# Reworking a minibinder against a halobacterial Rieske protein

Target, a Rieske (2Fe-2S) iron-sulfur domain-containing protein from Halobacteria: MTRYKVATTDEFDGDGARVLVEIDGLEIAVFRVDGEYHALANYCVHQGGPLCEGKLTGKMSVGDDGVGWEYEADERYVVCPWHEWKFDVTTGRNVSDERYVTPTFDVTVEGEDVYVVR

Starting minibinder, 85 residues: GKPFLIPAPGGEISEKEKKVIEKIAEYMPELQADIKKIILSKDPIALEVLYNMANYAENAKKEGVAKKEIKRYLNNAIQFIKALQ

Co-folded model of the target and the binder:
């Protein structure tokens, strides 16, 4: 695995910010969410849309008692702009069907420098 | 004459899969070995991405999308499959 410097921390303007890069032919987005950095491939497994150009949202889930709906306000789910499939940027998994996964990559920060490991 | 050579038992590479290879290889012939390896892996998600790549290439050609842009998309998609490992 190789470390690629992709950004500096000041390029992320708060949580929800992202930087898009290309590493060895793969488009990768680095998101800042809850003060941490997560790298996700920019390809929607559904039909190949540019997943990481989508908006960040929360998600709906079933309440603790198994009845009704609960909204998670943490904006860590990216919504593919083509067909609105949602993926958790921290795990790469589709929120509705976890069989669908988007590759993630480790991110390390050294001083002000943000690296993706690939 | 003798019948056309049929793939080994177990359906290792079908005629449908050969068509997928041909559609992608029109733009990126260097990917043929990678595509064959992916097909033989039998990974259903990776196979779905390959079919989307071939379908994209065919539709993009019909719509007059630049060859360079088609190649960029296909390369991103193949690297996505490799990263699924």
């Amino acid at each position: 695995m190789t470390r690629y410097k992709v950004a500096t921390t000041d390029e992320f303007d708060g949580d929800g910010a992202r930087v898009l890069v290309e590493i060895d032919g793969l488009e990768i987005a680095v998101f800042r969410v809850d003060g941490e950095y997560h790298a996700l491939a920019n390809y929607c497994v559904h039909q190949g849309g540019p997943l990481c150009e989508g908006k960040l949202t929360g998600k709906m889930s079933v309440g603790d008692d198994g009845v009704g709906w609960e909204y998670e306000a943490d904006e860590r789910y990216v919504v593919c702009p083509w067909h609105e499939w949602k993926f958790d940027v921290t795990t790469g998994r589709n929120v509705s069907d976890e069989r669908y996964v988007t590759p993630t990559f480790d991110v390390t920060v050294e001083g002000e420098d943000v690296y993706v490991v690939r | 004459g003798k019948p056309f050579l049929i793939p080994a038992p177990g359906g290792e590479i079908s005629e449908k899969e050969k068509k997928v290879i041909e559609k992608i290889a029109e733009y990126m012939p260097e990917l043929q070995a990678d595509i064959k390896k992916i097909i033989l892996s039998k990974d259903p998600i990776a196979l779905e991405v390959l079919y989307n790549m071939a379908n994209y290439a065919e539709n993009a050609k019909k719509e007059g999308v630049a060859k360079k842009e088609i190649k960029r998309y296909l390369n991103n998609a193949i690297q996505f499959i490799k990263a699924l490992q």

The site spanned strands and loops of the target. Binder helix 4 lay across target G25–E27, A41–Y43 and P103, while helix 3 met target Y43, Q47 and Y100. All structures and binding effects here were computed, so they are plausible guesses rather than measurements.

Every change was in the binder and was made to the working design, the best one so far.

## Design 1: S14T + P44F

Neither S14, in a loop, nor P44, in helix 3, had a steady target contact. Per the model, the pair probably did not alter affinity, and it was dropped. F44 reached target Y100, but small contact gains and losses elsewhere may have offset any benefit.

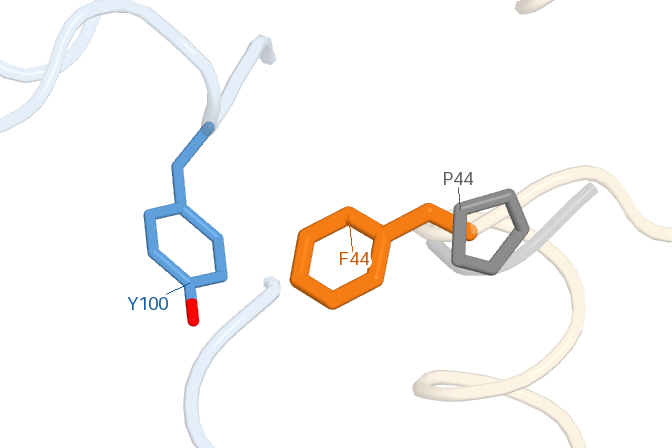
P44F beside target Y100, with the old side chain gray, the new one orange and target residues blue. Only one of the repeated predictions is pictured each time, with dashes for its possible hydrogen bonds; only those that persist from model to model count as bonds in the text.

## Design 2: E48F + R72T + Q79D + A83V

In helix 3, E48 grazed target V45 and Y100. In helix 4, R72 formed a salt bridge with target E27, Q79 lay against target G25 and L26 and hydrogen-bonded to target R118, and A83 touched target P103.

Following these changes, predicted binding was far weaker, with no reliable placement of the binder. Removing a salt bridge while adding a carboxylate near the target's acidic D24 and E27 was a plausible cause.

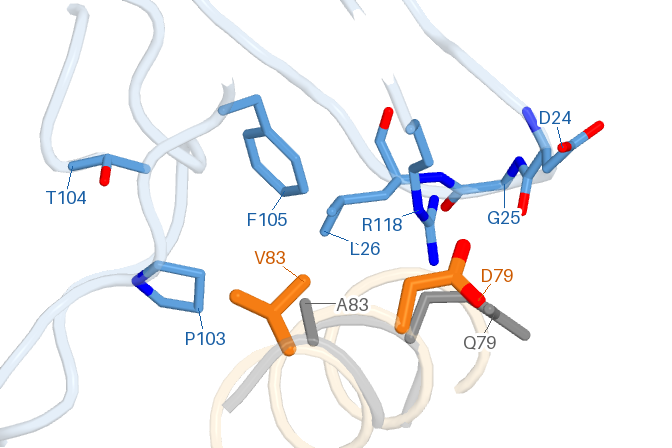
A83V and Q79D overlaid on the earlier pose, near target D24–L26, P103, F105 and R118.

## Design 3: Q79D + L84Y

Q79 linked target G25, L26 and R118, and L84, at the end of helix 4, rested on target P103. Introducing this pair was predicted to lower binding sharply, leaving the pose uncertain. The shorter, charged aspartate was again a suspect, though tyrosine's bulk could also have interfered.

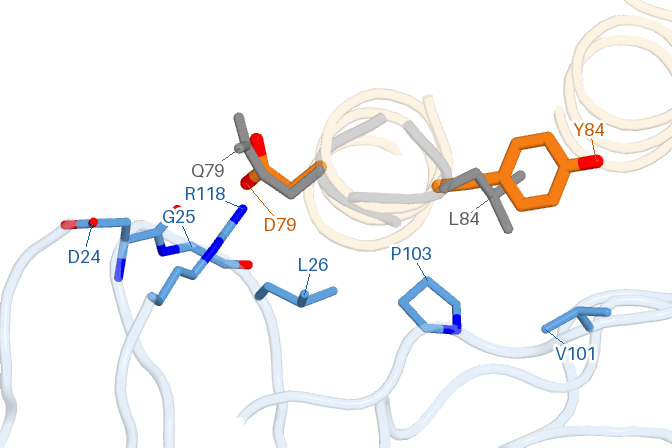
Q79D and L84Y with target D24–L26, V101, P103 and R118.

## Design 4: F80M + L84F

F80, in helix 4, nestled among target A41, Y43, V45, T102 and P103; L84 shared that proline. Our model suggested that the pair hindered recognition. F84 kept the proline contact, while M80 touched target L26, Y43 and P103 but lost the ring's other partners. A flexible methionine probably filled this patch less well.

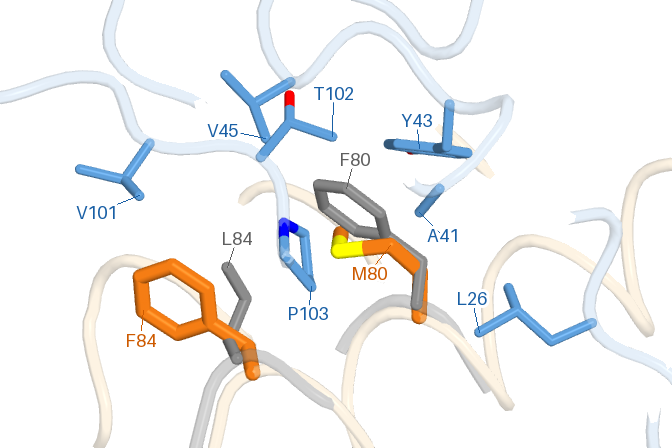
F80M and L84F among target L26, A41, Y43, V45 and V101–P103.

## Design 5: I45E + N52D + Y73W + L84D

In helix 3, I45 touched target Y100 and N52 touched target Q47. In helix 4, Y73 lay on target G48 and hydrogen-bonded to its backbone, and L84 met target P103.

Under these changes, computed affinity fell steeply and no dependable pose emerged. Replacing two hydrophobic contacts with acids was probably costly, since charges resist losing their water, but no change was isolated.

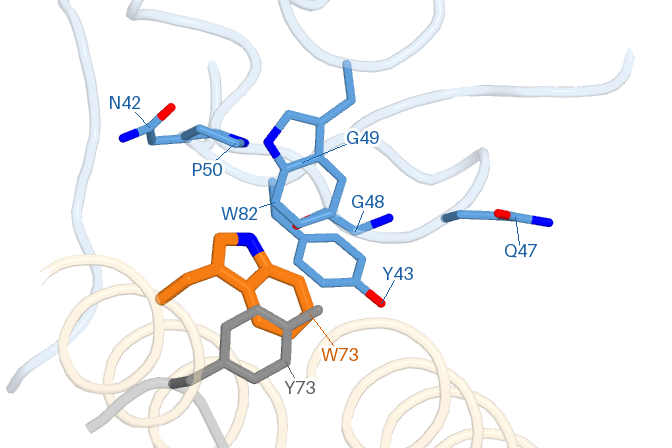
Y73W near target N42, Y43, Q47–P50 and W82.

## Design 6: K37R + Y73H

K37, in helix 2, had no steady target contact, whereas Y73 covered target G48 and bonded to its backbone. The predicted consequence was strengthened binding, and this became the working design.

H73 stayed against target G48 without the hydrogen bond, and R37 made no lasting contact. A smaller ring may have suited this loop better, though an indirect contribution from R37 could not be excluded.

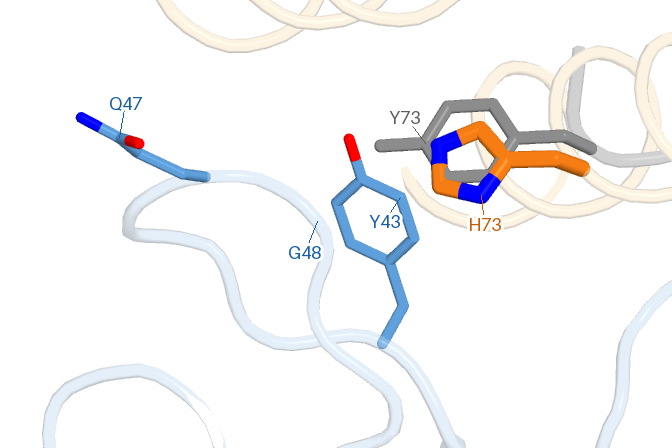
Y73H beside target Y43, Q47 and G48.

## Design 7: K16S + P44F

K16, in helix 1, and P44 both lacked steady target contacts. Per the model, affinity probably stayed the same, so neither change was kept. F44 again found target Y100, while binder I45 gained and F80 lost contact with target V45. An added aromatic contact was apparently not enough.

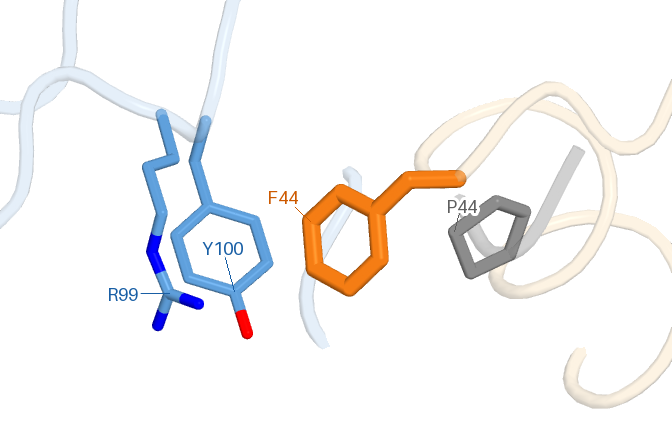
P44F with target R99 and Y100.

## Design 8: E48D + A77Q + Q79N + A83V

E48 brushed target H46 and Y100. Along helix 4, A77 met target Y43, Q79 met target G25 and L26, and A83 met target P103. Following these changes, the binder was expected to bind more weakly.

Q77 and N79 kept those partners, V83 moved to target F105, and D48 had no steady contact. Despite a new contact between binder Y56 and target W82, binder I45, N52 and H73 lost their holds on target Y100, H46 and G48, respectively. Enlarging two alanines may have shifted the helices.

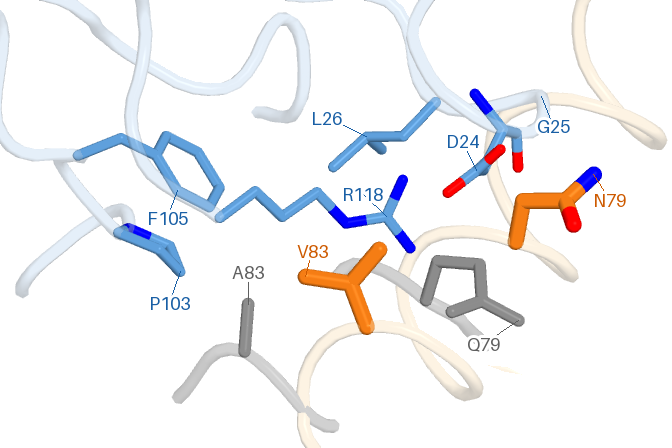
Q79N and A83V with target D24–L26, P103, F105 and R118.

## Design 9: E48D + N52K

E48 only skimmed target H46 and Y100, and N52 now hydrogen-bonded to the backbone of target H46. Introducing the pair left predicted binding intact, and the working design stood. K52 kept that bond and leaned on target H46 and Q47, while D48 lost touch and binder F80 slipped off target A41. These effects may have cancelled.

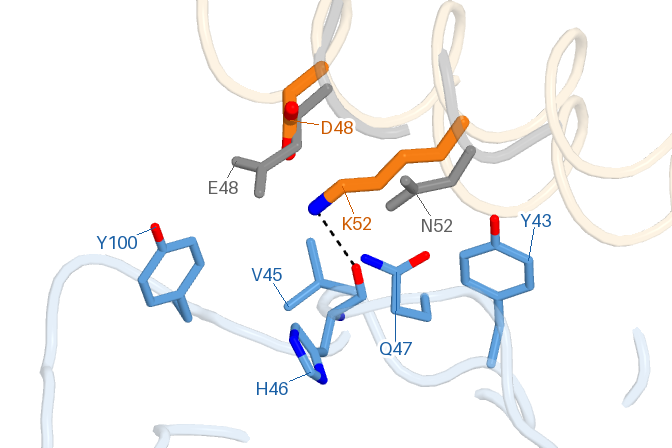
N52K and E48D near target Y43, V45–Q47 and Y100.

## Design 10: F80L + L84F

F80 filled the patch between target A41, Y43, V45, T102 and P103, with L84 also on the proline. Our model suggested that the pair severely hindered recognition, and it could not place the binder reliably. Design 4 had retained a pose with F84, so suspicion fell on leucine, which lacks the broad, flat face of F80.

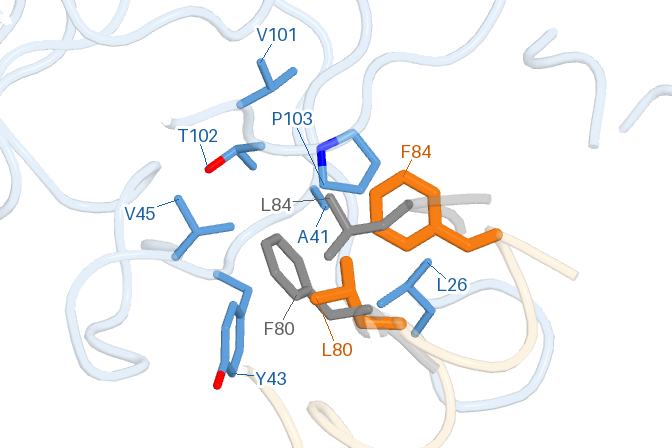
F80L and L84F with target L26, A41, Y43, V45 and V101–P103.

## Design 11: D43N + E48Q + V49I + N55H

Binder D43, in a loop, and N55, in helix 3, had no steady target contacts. E48 grazed target H46 and Y100, and neighbouring V49 sat against target Y43. Under these changes, modelled affinity held steady, and none was kept. The longer I49 also reached target V45, and the other contacts were unchanged, suggesting room for mild substitutions here.

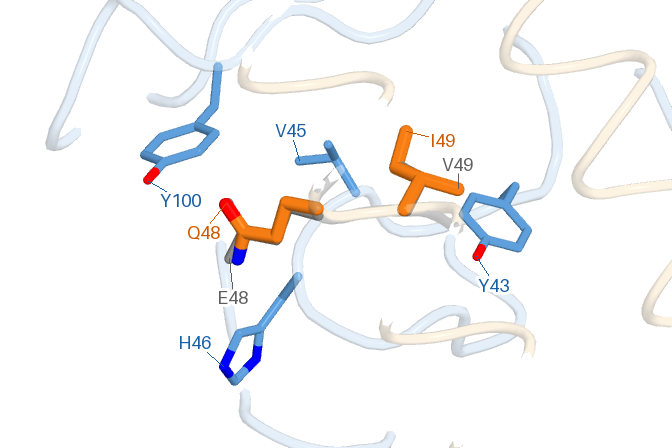
V49I and E48Q beside target Y43, V45, H46 and Y100.

## Design 12: E48Q + N76F + Q79K + F80A

N76, in helix 4, rested on target E27 and hydrogen-bonded to the backbones of target E27 and N42. Q79 touched target G25 and L26, F80 occupied the patch around target Y43 and P103, and E48 brushed target H46 and Y100.

The computed consequence was greatly weakened binding, without a trustworthy pose. A phenylalanine side chain cannot make asparagine's hydrogen bonds, and alanine cannot fill a ring's space; either loss might have sufficed.

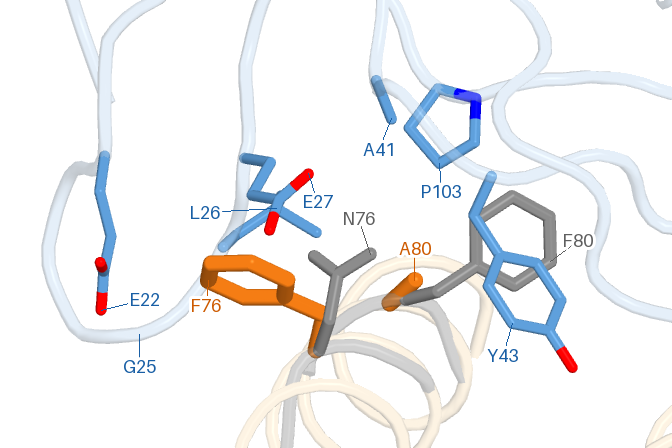
N76F and F80A overlaid on the earlier pose, near target G25–E27, A41, Y43 and P103.

## Design 13: Q32K + P44F + N52E + N75R

Q32, in helix 2, and P44 had no steady target contacts. N52 bonded to the backbone of target H46, and N75, in helix 4, just reached target G25. Per the model, this set probably boosted affinity, and it became the working design.

E52 hydrogen-bonded to target Y43 and lay along target Y43, Q47 and G48. R75 settled on target G25, F44 met target Y100, and K32 made no steady contact. Glutamate's reach and ability to accept a tyrosine's hydrogen bond may have helped, as may arginine's charge near the acidic target edge. P44F had brought no clear gain in two earlier pairings, but credit could not be assigned.

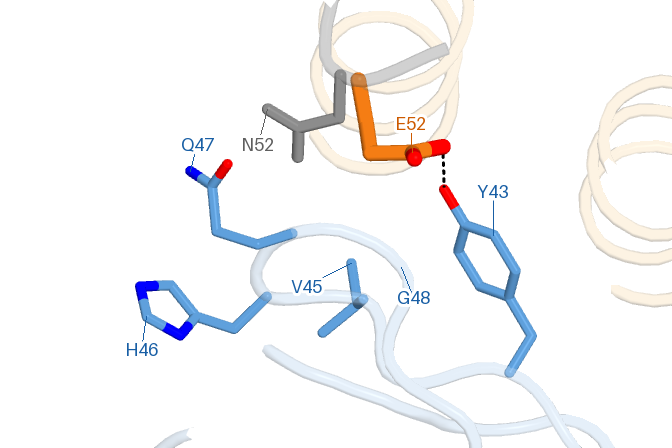
N52E with target Y43 and V45–G48.

## Design 14: R75K + F80V

R75 lay on target G25, and F80 contacted target A41, Y43, T102 and P103. Following the pair, predicted binding was weaker. K75 hardly reached the glycine, V80 retained only target Y43 and P103, and binder N76 lost its bond to target N42. The smaller side chains seemed to loosen the seating of helix 4.

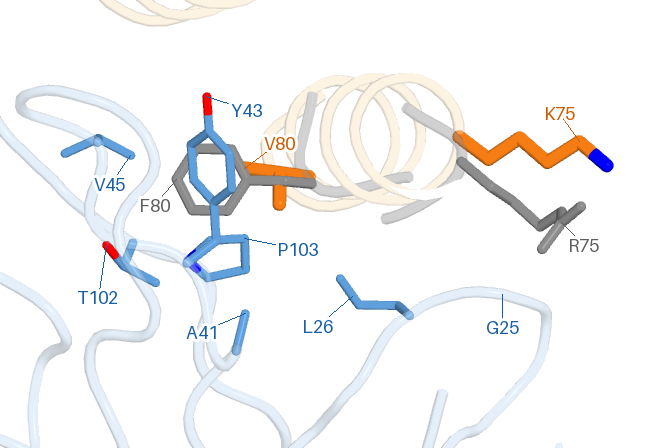
F80V and R75K near target G25, A41, Y43, T102 and P103.

## Design 15: I45K + E52K + R72S + A83P

I45 touched target V45 and Y100, E52 bonded to target Y43, R72 paired with target E27, and A83 met target P103 and F105. Introducing these changes lowered predicted binding drastically, leaving no credible pose. Lysine at binder position 52 had been tolerated in design 9, so the lost salt bridge, a charge in a hydrophobic contact or a helix-breaking proline may have mattered more.

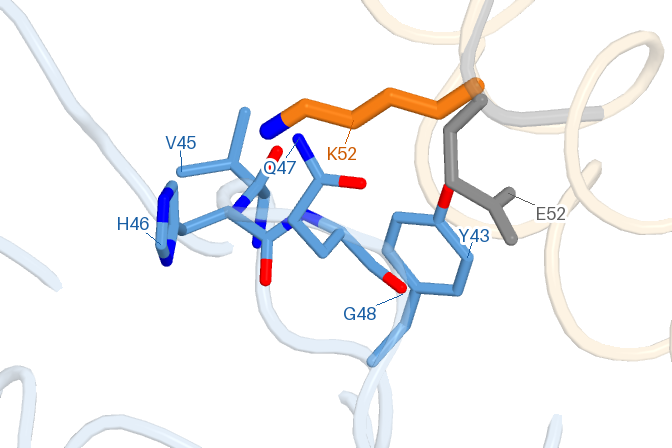
E52K overlaid on the earlier pose, beside target Y43 and V45–G48.

## Design 16: Q79R + F80L

Q79 lay on target G25 and L26 and bonded to target R118, while F80 sat in the patch by target Y43 and P103. Our model suggested much poorer recognition, with the pose unresolved. Arginine could have repelled target R118, compounding the loss of the ring.

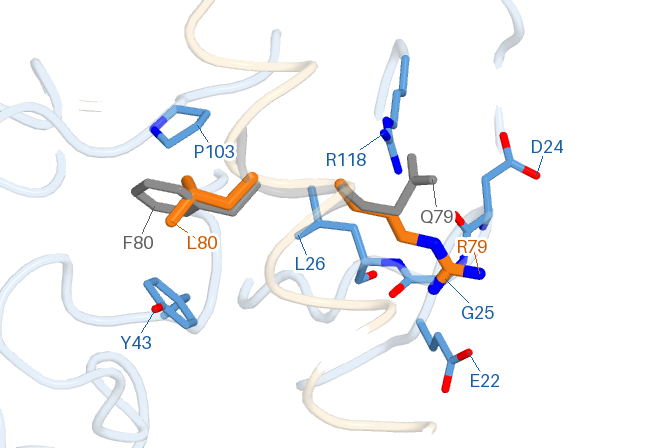
F80L and Q79R overlaid on the earlier pose, near target D24–L26, Y43, P103 and R118.

## Design 17: I13F + K23E + R75K + F80Y

Binder I13, in a loop, and K23, in helix 1, had no steady target contacts. R75 touched target G25, and F80 met target A41, Y43, T102 and P103. Under these changes, expected affinity dropped sharply and placement became unreliable. Tyrosine's hydroxyl may not have fitted the largely nonpolar patch, though the distant changes could have disturbed the binder's fold.

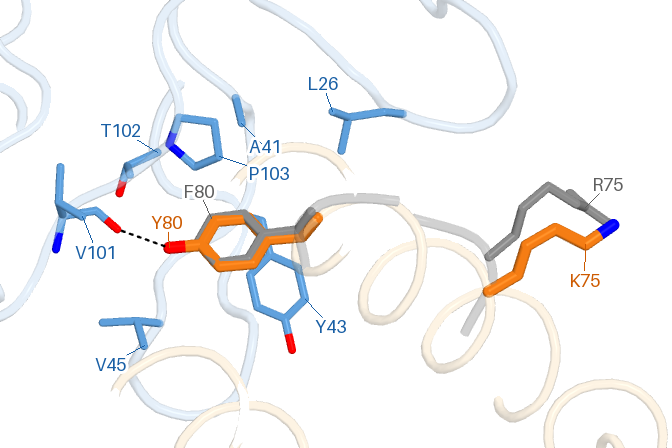
F80Y and R75K with target L26, A41, Y43, V45 and V101–P103.

## Design 18: V49P + Q79K

V49 rested on target Y43, and Q79 engaged target G25, L26 and R118. The predicted consequence was far weaker binding, with no settled pose. Proline probably distorted helix 3, and lysine would have brought a positive charge near target R118.

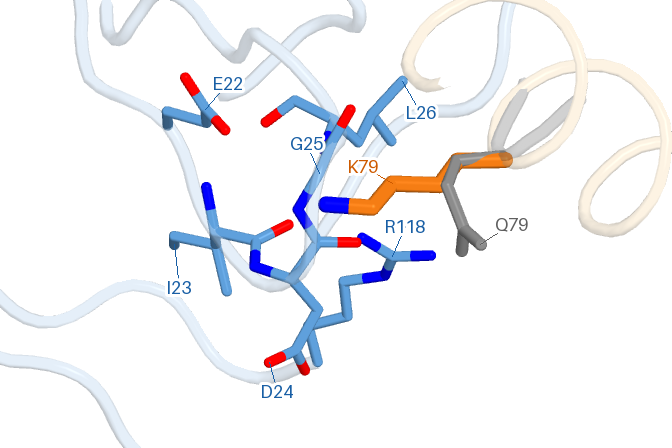
Q79K overlaid on the earlier pose, beside target E22–L26 and R118.

## Design 19: I45V + A77S

I45 lay against target V45 and Y100, and A77 against target Y43. Per the model, the pair probably lowered affinity greatly. The new valine only grazed target V45 and R99. S77 still touched target Y43, but binder E52 no longer lay against that ring. Shortening one hydrophobic contact and making another polar may have been responsible, though the modest contact losses did not fully explain so large a drop.

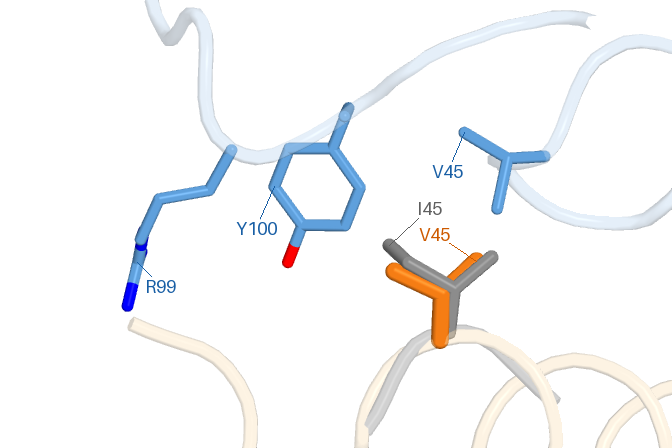
I45V with target V45, R99 and Y100.

## The final design

Design 13 was the best overall, carrying Q32K + K37R + P44F + N52E + Y73H + N75R. It was predicted to bind far better than the start, with a confidently modelled interface.

Final sequence: GKPFLIPAPGGEISEKEKKVIEKIAEYMPELKADIKRIILSKDFIALEVLYEMANYAENAKKEGVAKKEIKRHLRNAIQFIKALQ

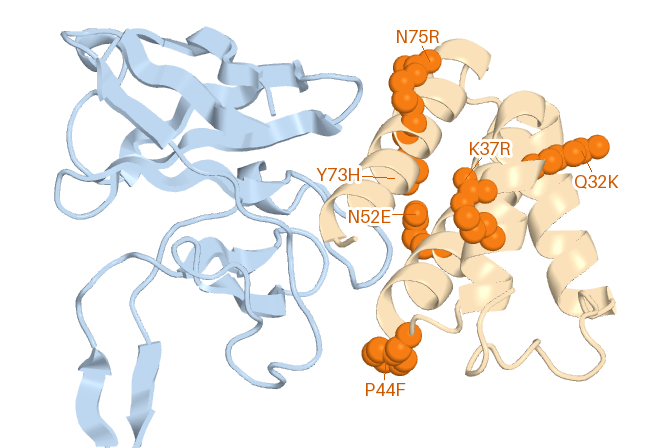
The final complex, with the target pale blue, the binder pale orange and side chains that differ from the start as orange spheres.

## What this target wanted from a binder

On helix 4, the predictions favored F80 in the patch formed by target A41, Y43, T102 and P103, supported by small A77 and A83 and hydrophobic L84. Polar contacts flanked it: N76 to the target backbone, Q79 to target R118 and R72 to target E27. Every design replacing F80 or Q79 fared worse, although neither was changed alone.

On helix 3, they favored hydrophobic I45 against target V45 and Y100, and valine or isoleucine at position 49 against target Y43. The gains came in sets that put H73 on target G48, E52 on target Y43 and R75 on target G25.

The predictions argued against smaller or hydroxyl-bearing replacements for F80, either charge at binder position 79, charges at hydrophobic contacts, loss of the R72 salt bridge, and prolines replacing V49 or A83 in the contact helices.